A binder for this site on a bacterial AlpA family transcriptional regulator had to accommodate a chemically mixed surface: helices rich in glutamate, interspersed with small or hydrophobic side chains, beside a loop bearing lysine, phenylalanine and proline. The binder was a 125-residue nanobody. All structures and binding effects described here came from computation, not measurement.

Target sequence: MADQAPTEERADDAPEKDEEEQRSTIYMLWPEVMRESTLSKTVIQRLMKRGKFPLPVQLSPNRVAWVRSEFEEWDEAKKRERALEVEAA

Starting nanobody: QVQLVESGGGSVQAGGSLRLSCAASGRTSRLFAMAWFRQAPGKERENVAVISLISDRTYYAESVKGRFTISRDNAKNTVYLQMNSLKPEDTAVYYCAASREYYSGLYREEAYDYWGQGTQVTVSS

This is the structural model for those sequences.
């Protein structure tokens, strides 16, 4: 199965469980969003204000989270933008 | 260069149904989202429904939830607006719109690069 998965020679033989075992299947918190996007919190906040990054949901007064599928949509859109620019150049 | 052509507008009695279509042509690869907007006489144009062409995620204005459905065909270049339980206040010119770039506020007009000419929907009592 999928990758984030190690090679077959690794001791971990956990079955495909959708995503990595440590992460939510629905939500991404700040650390994961920053890691997966490679963007700092300040940059993400600026992009959100300009409409160029997914907006989080407020889960409680002290917790925001991004819906994983919305982050993946943003990521796919960025990949498509790269292909368009290469064609135009 | 993308051209959008709406069809399916017309007149219907309250409680009736109509289905609008929007065909996109031209350089339609990598469109991000498509949407329906409407403008009633004397009012500002407002978003009705949105569909992401990447994820099929949808959004509906509160005034149409449960009555209208946005969808697309397998070709992904035509979207539909099924309008059920129509009311006189749904009377408007309906516009199709399409966006090439990611934008988080897809209910906003500024998210959209291409617009159709509009099709009239009239709902009589």
């Amino acid at each position: 199965m999928a990758d984030q998965a190690p090679t077959e020679e690794r001791a971990d033989d956990a079955p495909e469980k959708d995503e990595e075992e440590q992460r939510s299947t629905i939500y991404m918190l700040w650390p994961e969003v920053m890691r997966e996007s490679t963007l700092s919190k300040t940059v993400i906040q600026r992009l959100m204000k300009r409409g160029k990054f997914p907006l989080p949901v407020q889960l409680s007064p002290n917790r925001v989270a991004w819906v994983r599928s919305e982050f993946e949509e943003w990521d796919e859109a960025k990949k498509r933008e790269r292909a368009l620019e290469v064609e135009a150049a | 260069q993308v051209q959008l052509v709406e069809s399916g507008g017309g007149s219907v009695q309250a409680g009736g149904s109509l289905r609008l279509s929007c065909a996109a042509s031209g350089r339609t690869s990598r469109l991000f989202a498509m949407a329906w907007f409407r403008q009633a006489p004397g009012k500002e144009r407002e978003n009705v429904a949105v569909i992401s062409l990447i994820s099929d995620r949808t959004y509906y204005a509160e005034s149409v939830k449960g009555r209208f459905t946005i969808s697309r065909d397998n070709a992904k270049n035509t979207v539909y607006l099924q309008m059920n339980s129509l009311k006189p206040e749904d009377t408007a010119v309906y516009y199709c719109a399409a966006s090439r770039e990611y934008y988080s506020g897809l209910y906003r007009e500024e998210a959209y690069d291409y617009w159709g000419q509009g099709t009239q929907v009239t709902v009589s009592s």

Residues were numbered sequentially along each chain, without an antibody numbering scheme. Initially, the binder's CDR1 and CDR2 loops lay against the target's helical surface from Glu70 to Glu87, while CDR3 reached both this surface and the target loop from Gly51 to Pro54. Each variant carried several swaps in the nanobody and was compared with the parent sequence, the best design up to that point.

## Variant 1

When arginine 30 to histidine, arginine 100 to serine and tyrosine 102 to leucine were combined, the binder was predicted to bind far worse. No reliable complex emerged. In the parent, Arg30 formed a salt bridge with target Glu87, Arg100 touched target Leu84, and Tyr102 lay against target Lys52, Phe53, Pro54, Trp74 and Ala77. Leucine probably could not replace that broad aromatic contact, although the swaps were not separated.

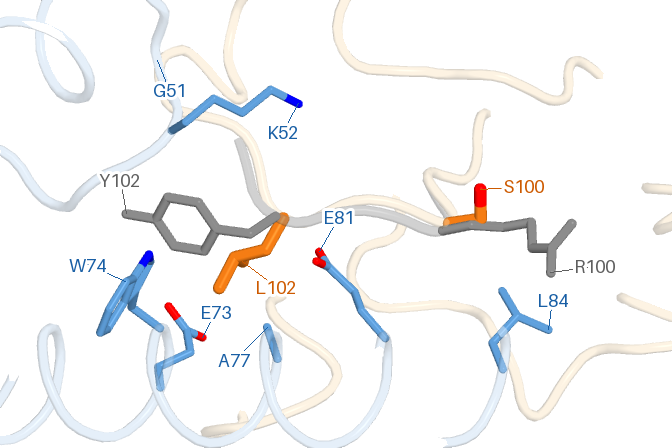
Tyrosine 102 to leucine and arginine 100 to serine are overlaid on the parent pose near target Lys52, Trp74 and Leu84, with old side chains gray, new ones orange and target residues blue. The close-ups each come from a single predicted structure, whose polar contacts are dashed; a bond that most other predictions lack is treated as absent in the text.

## Variant 2

For phenylalanine 32 to glutamate with serine 104 to threonine, predicted binding became much worse. The binder could not be placed with confidence. Its Phe32 had rested on target Glu73 and Ala77, so glutamate there risked charge repulsion. Ser104 had shared a backbone hydrogen bond with target Gly51, a close approach that branching might disturb.

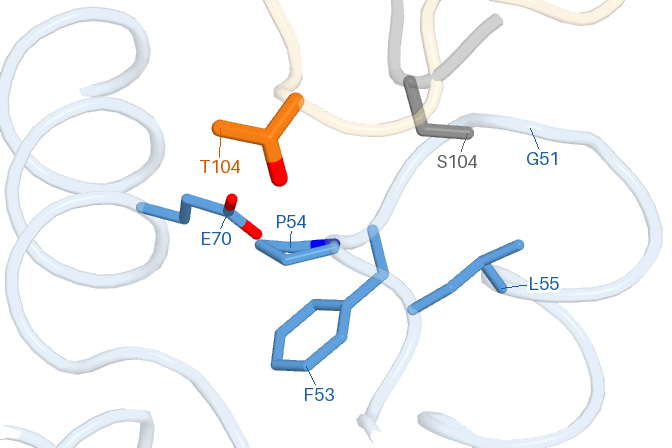
Serine 104 to threonine is shown beside target Gly51, Phe53 and Pro54.

## Variant 3

The predicted outcome of arginine 30 to serine, tyrosine 103 to asparagine and leucine 106 to proline was an improvement. Binder Ser30 kept contact with target Leu84 but gave up Ala83 and the Glu87 salt bridge. Asn103 only grazed target Gly51 and Lys52, Pro106 made no lasting contact, and Phe32 left target Ala77. These contacts did not explain the gain, though proline may have stiffened CDR3. This variant became the parent sequence.

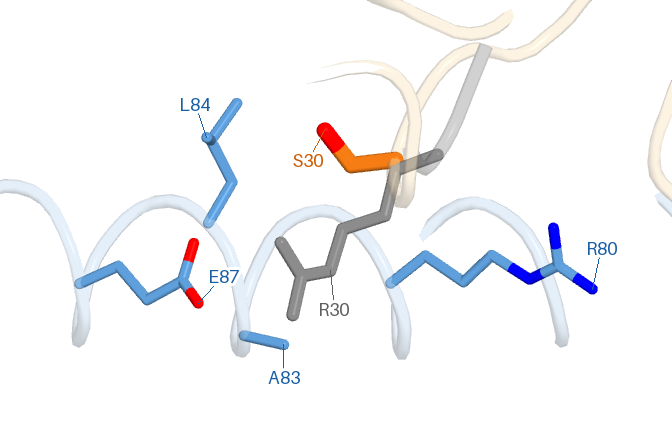
Arginine 30 to serine is shown near target Ala83, Leu84 and Glu87.

## Variant 4

With serine 30 to arginine, phenylalanine 32 to valine, arginine 57 to histidine and serine 104 to aspartate, the modelled complex weakened greatly. Its arrangement became uncertain. The starting binder had accommodated Arg30, making the other swaps likelier causes. Histidine was a poor substitute for Arg57's salt bridge to target Glu73, valine offered less surface than Phe32, and aspartate put charge close to the target backbone at Gly51.

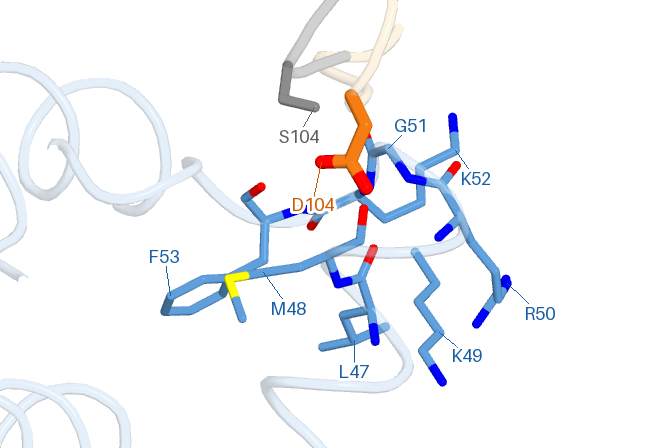
Serine 104 to aspartate is overlaid on the parent pose beside target Arg50, Gly51 and Lys52.

## Variant 5

Serine 55 to histidine, glutamate 101 to glycine and tyrosine 102 to tryptophan together were predicted to reduce affinity sharply. No dependable binding mode remained. Binder Ser55 had hydrogen-bonded to target Glu73, and Glu101 had paired with target Lys52, which glycine could not do. These accompanying swaps left it unclear whether the larger ring at 102 was itself harmful.

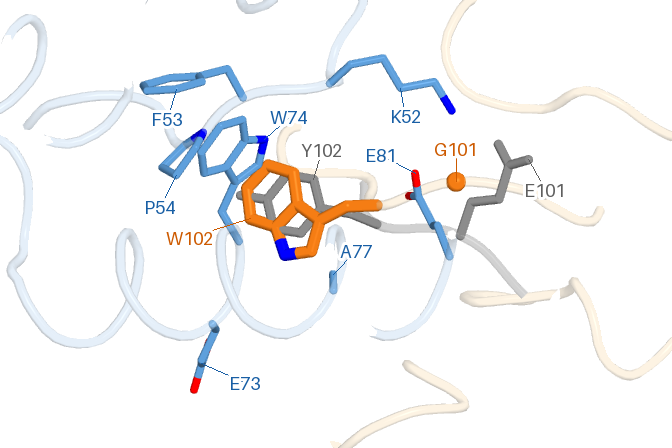
Tyrosine 102 to tryptophan and glutamate 101 to glycine are shown near target Lys52, Phe53 and Trp74.

## Variant 6

After phenylalanine 32 to tyrosine and arginine 100 to alanine, predicted affinity was diminished relative to the parent sequence. Binder Tyr32 regained target Ala77, Ala100 merely brushed target Glu81 and Leu84, and Arg27 reached target Glu87. However, binder Ser55 and Arg57 lost their packing against target Glu73 and Glu70, respectively, suggesting a looser fit for CDR2.

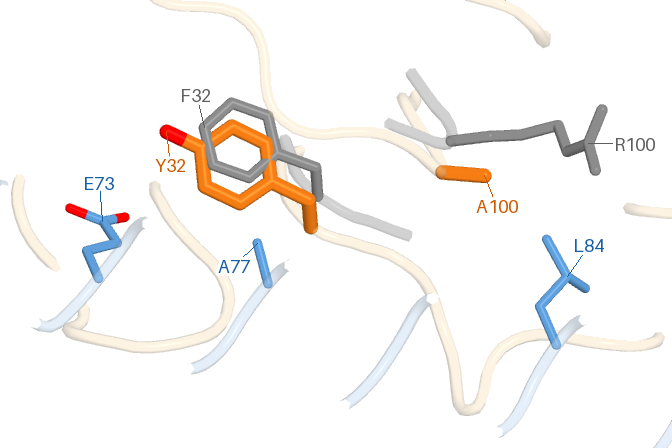
Phenylalanine 32 to tyrosine and arginine 100 to alanine are shown with target Glu73, Ala77 and Leu84.

## Variant 7

When leucine 53 to alanine, isoleucine 54 to glutamate, serine 104 to threonine and arginine 108 to glycine were made, the binder was expected to bind far worse. The model found no convincing placement. Binder Leu53 and Arg108 had made little or no contact, whereas Ile54 had nestled among target Glu73, Glu76, Ala77 and Arg80. Glutamate there plausibly sacrificed packing and repelled the neighbouring acids, while Thr104 again altered the residue against target Gly51.

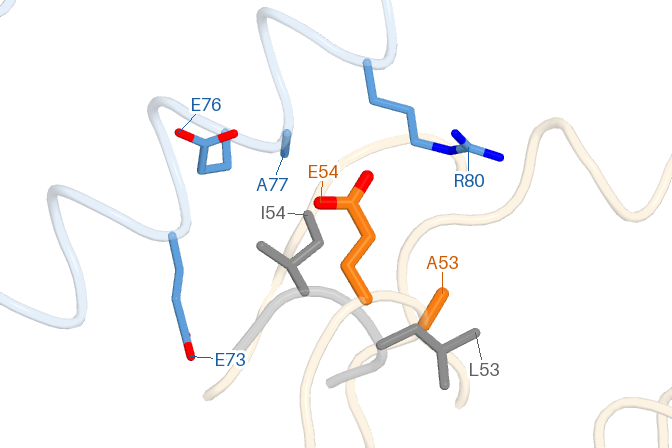
Isoleucine 54 to glutamate and leucine 53 to alanine are shown near target Glu73, Glu76 and Arg80.

## Variant 8

For arginine 100 to tyrosine with glycine 105 to asparagine, predicted binding stayed about where it was. Binder Tyr100 settled against target Leu84, which the parent's arginine had only skimmed. Asn105 lightly touched target Leu55, and Arg27 met target Ala88. Although an aromatic ring suited leucine chemically, the pair brought no clear benefit and was not retained.

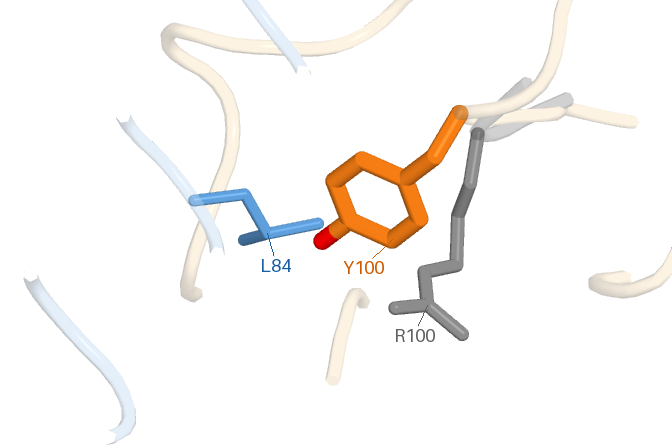
Arginine 100 to tyrosine is shown beside target Leu84.

## Variant 9

The computed outcome of serine 52 to glutamine and tyrosine 102 to isoleucine was a large loss of binding. The complex was poorly defined. Glutamine may have been too long to reproduce binder Ser52's hydrogen bond to target Glu73, and isoleucine lacked the flat ring that had spanned the target's loop and helix.

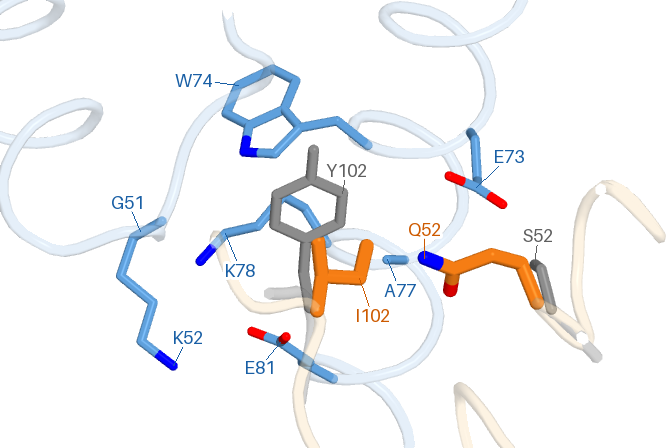
Tyrosine 102 to isoleucine and serine 52 to glutamine are overlaid on the parent pose near target Lys52, Glu73 and Trp74.

## Variant 10

Following arginine 100 to glutamate, glutamate 101 to asparagine and serine 104 to tyrosine, the predicted complex weakened markedly. No trustworthy orientation was obtained. Binder Asn101 lacked the charge to pair with target Lys52, Glu100 brought an acid near target Leu84 and Glu81, and Tyr104 added bulk at target Gly51. Any of these could have contributed.

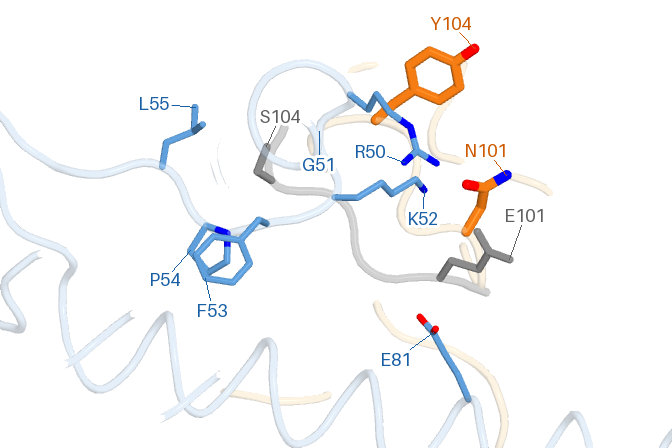
Serine 104 to tyrosine and glutamate 101 to asparagine are overlaid on the parent pose near target Gly51 and Lys52.

## Variant 11

Serine 99 to threonine with arginine 100 to tyrosine was predicted to enhance affinity. Binder Tyr100 again lay against target Leu84, Arg27 gained contact with target Glu87, and Thr99 made no persistent contact. Because Tyr100 had brought no net gain alongside Asn105, its value apparently depended on context; threonine may have helped position the loop. Both swaps entered the parent sequence.

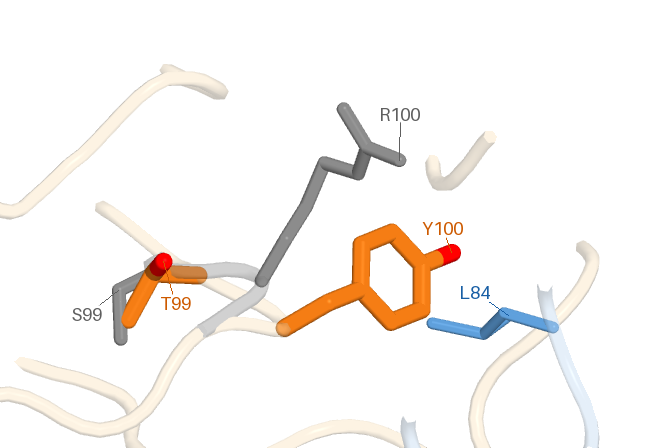
Arginine 100 to tyrosine and serine 99 to threonine are shown with target Leu84.

## Variant 12

With tyrosine 102 to glycine and serine 104 to asparagine, computed affinity fell far below that of the parent sequence. The binder had no well-supported position. Glycine removed the entire side chain that had contacted target Phe53, Pro54 and Trp74, and probably loosened CDR3, while asparagine may have disturbed the backbone pairing with target Gly51.

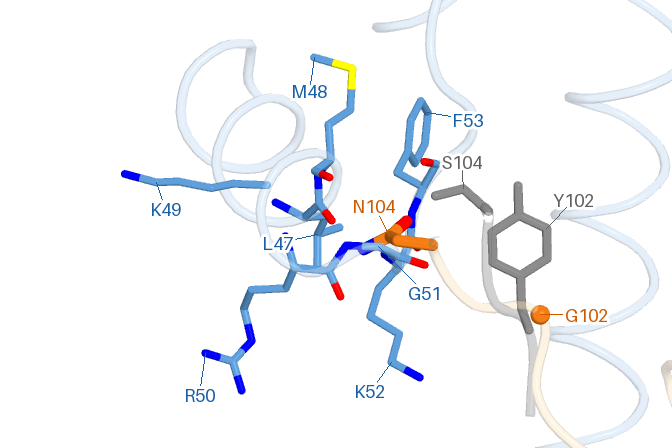
Tyrosine 102 to glycine and serine 104 to asparagine are overlaid on the parent pose near target Gly51, Lys52 and Phe53.

## Variant 13

When phenylalanine 32 to leucine and isoleucine 54 to leucine were introduced, the binder was predicted to bind much worse. No reliable docking arrangement survived. Both binder positions had touched target Glu73 and both remained hydrophobic, suggesting that shape mattered at one or both.

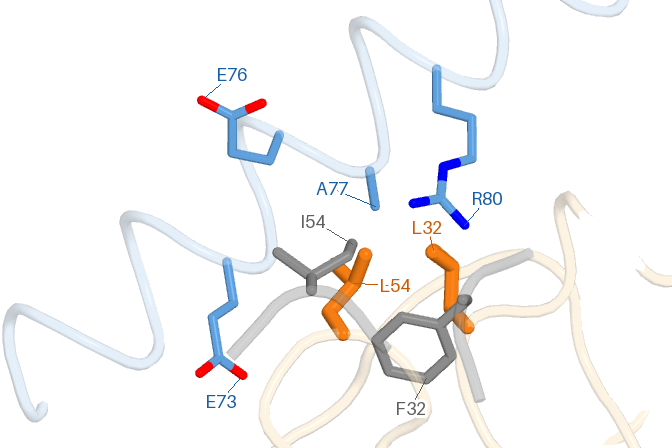
Isoleucine 54 to leucine and phenylalanine 32 to leucine are shown with target Glu73, Glu76, Ala77 and Arg80.

## Variant 14

For phenylalanine 32 to tyrosine, isoleucine 54 to valine and serine 104 to arginine, modelled binding became far worse. Yet binder Tyr32 hydrogen-bonded to target Glu73 and touched Ala77, while Arg104 kept the target Gly51 pairing and added hydrogen bonds to the backbone of target Met48 and Phe53. Binder Arg27 and Arg57 also gained hydrogen bonds. The shorter Val54 lost target Ala77, but the contacts alone did not account for so large a decline.

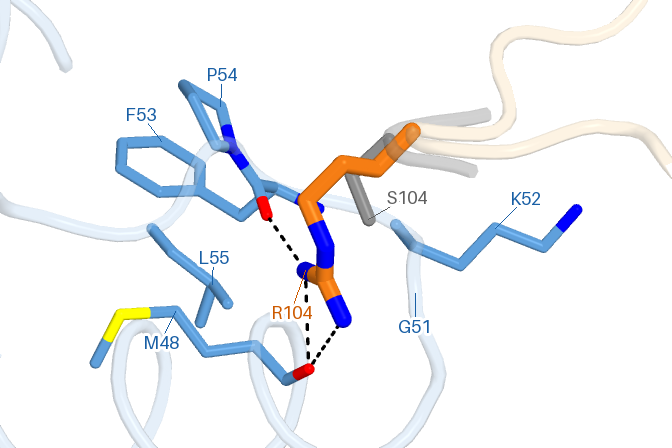
Serine 104 to arginine is shown with target Met48, Gly51, Phe53 and Leu55.

## Variant 15

The expected outcome of phenylalanine 32 to tyrosine, tyrosine 102 to alanine and asparagine 103 to leucine was a severe loss of binding. The interface could not be modelled confidently. Binder Asn103 had been peripheral, and Tyr32 had appeared in defined complexes, so removal of the Tyr102 ring from target Phe53 and Trp74 was the likeliest cause.

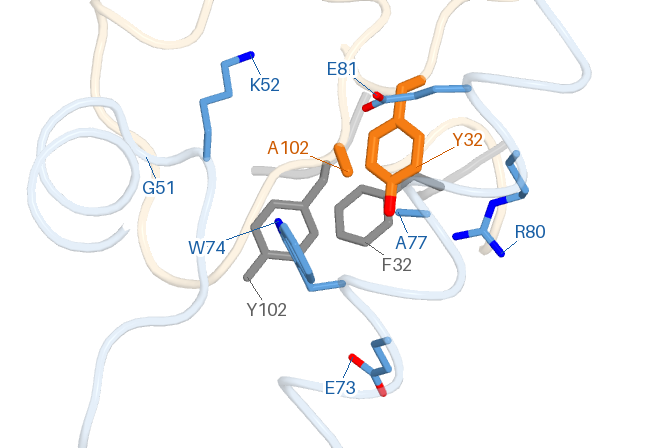
Tyrosine 102 to alanine and phenylalanine 32 to tyrosine are shown near target Lys52, Glu73 and Trp74.

## Variant 16

Owing to aspartate 56 to glycine, glycine 105 to asparagine, tyrosine 107 to arginine and alanine 111 to isoleucine, the predicted complex strengthened. None of these positions touched the target consistently, before or after. Binder Asn103 settled onto target Gly51, Arg57 exchanged its salt bridge with target Glu73 for one with Glu70, and Tyr102 lost its backbone hydrogen bond to target Lys52. Altered loop shape or a less negative charge facing the acidic helix may have helped. All four swaps were kept.

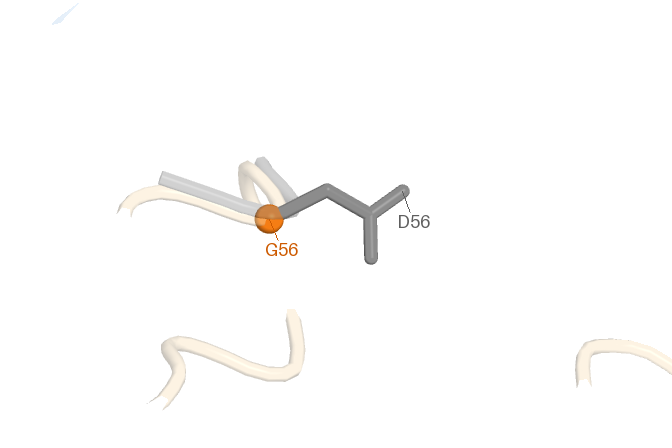
Aspartate 56 to glycine is shown, with no target residue close enough to be drawn.

## Requirements of the site

The best design combined variants 3, 11 and 16 and was predicted to bind far better than the start, with a confidently modelled interface.

Final nanobody: QVQLVESGGGSVQAGGSLRLSCAASGRTSSLFAMAWFRQAPGKERENVAVISLISGRTYYAESVKGRFTISRDNAKNTVYLQMNSLKPEDTAVYYCAATYEYNSNPRREEIYDYWGQGTQVTVSS

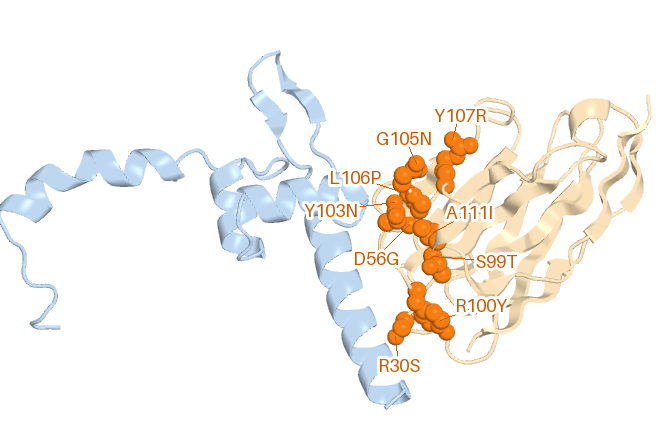
The whole final complex is shown with the target pale blue, the binder pale orange and side chains differing from the start as orange spheres.

At the target loop, the predictions favored binder Tyr102 spanning Lys52, Phe53, Pro54 and the helical Trp74 and Ala77, with an acid at 101 for target Lys52 and a small serine at 104 pairing with the target Gly51 backbone. Along the helix, they favored binder Phe32 and a branched, hydrophobic Ile54, short hydrogen-bond donors at 52 and 55 for target Glu73, and Arg57 for target Glu70. Farther along, binder Ser30 and Tyr100 covered target Leu84, Arg27 paired with target Glu87, and the Leu31 backbone bonded to target Arg80.

Every variant replacing binder Phe32, Ile54, Tyr102 or Ser104 was predicted to bind worse, although no swap was tested alone. The predictions therefore favored preserving these side chains, avoiding new acids facing the target's glutamates, and varying the surrounding loop positions instead of simply adding contacts.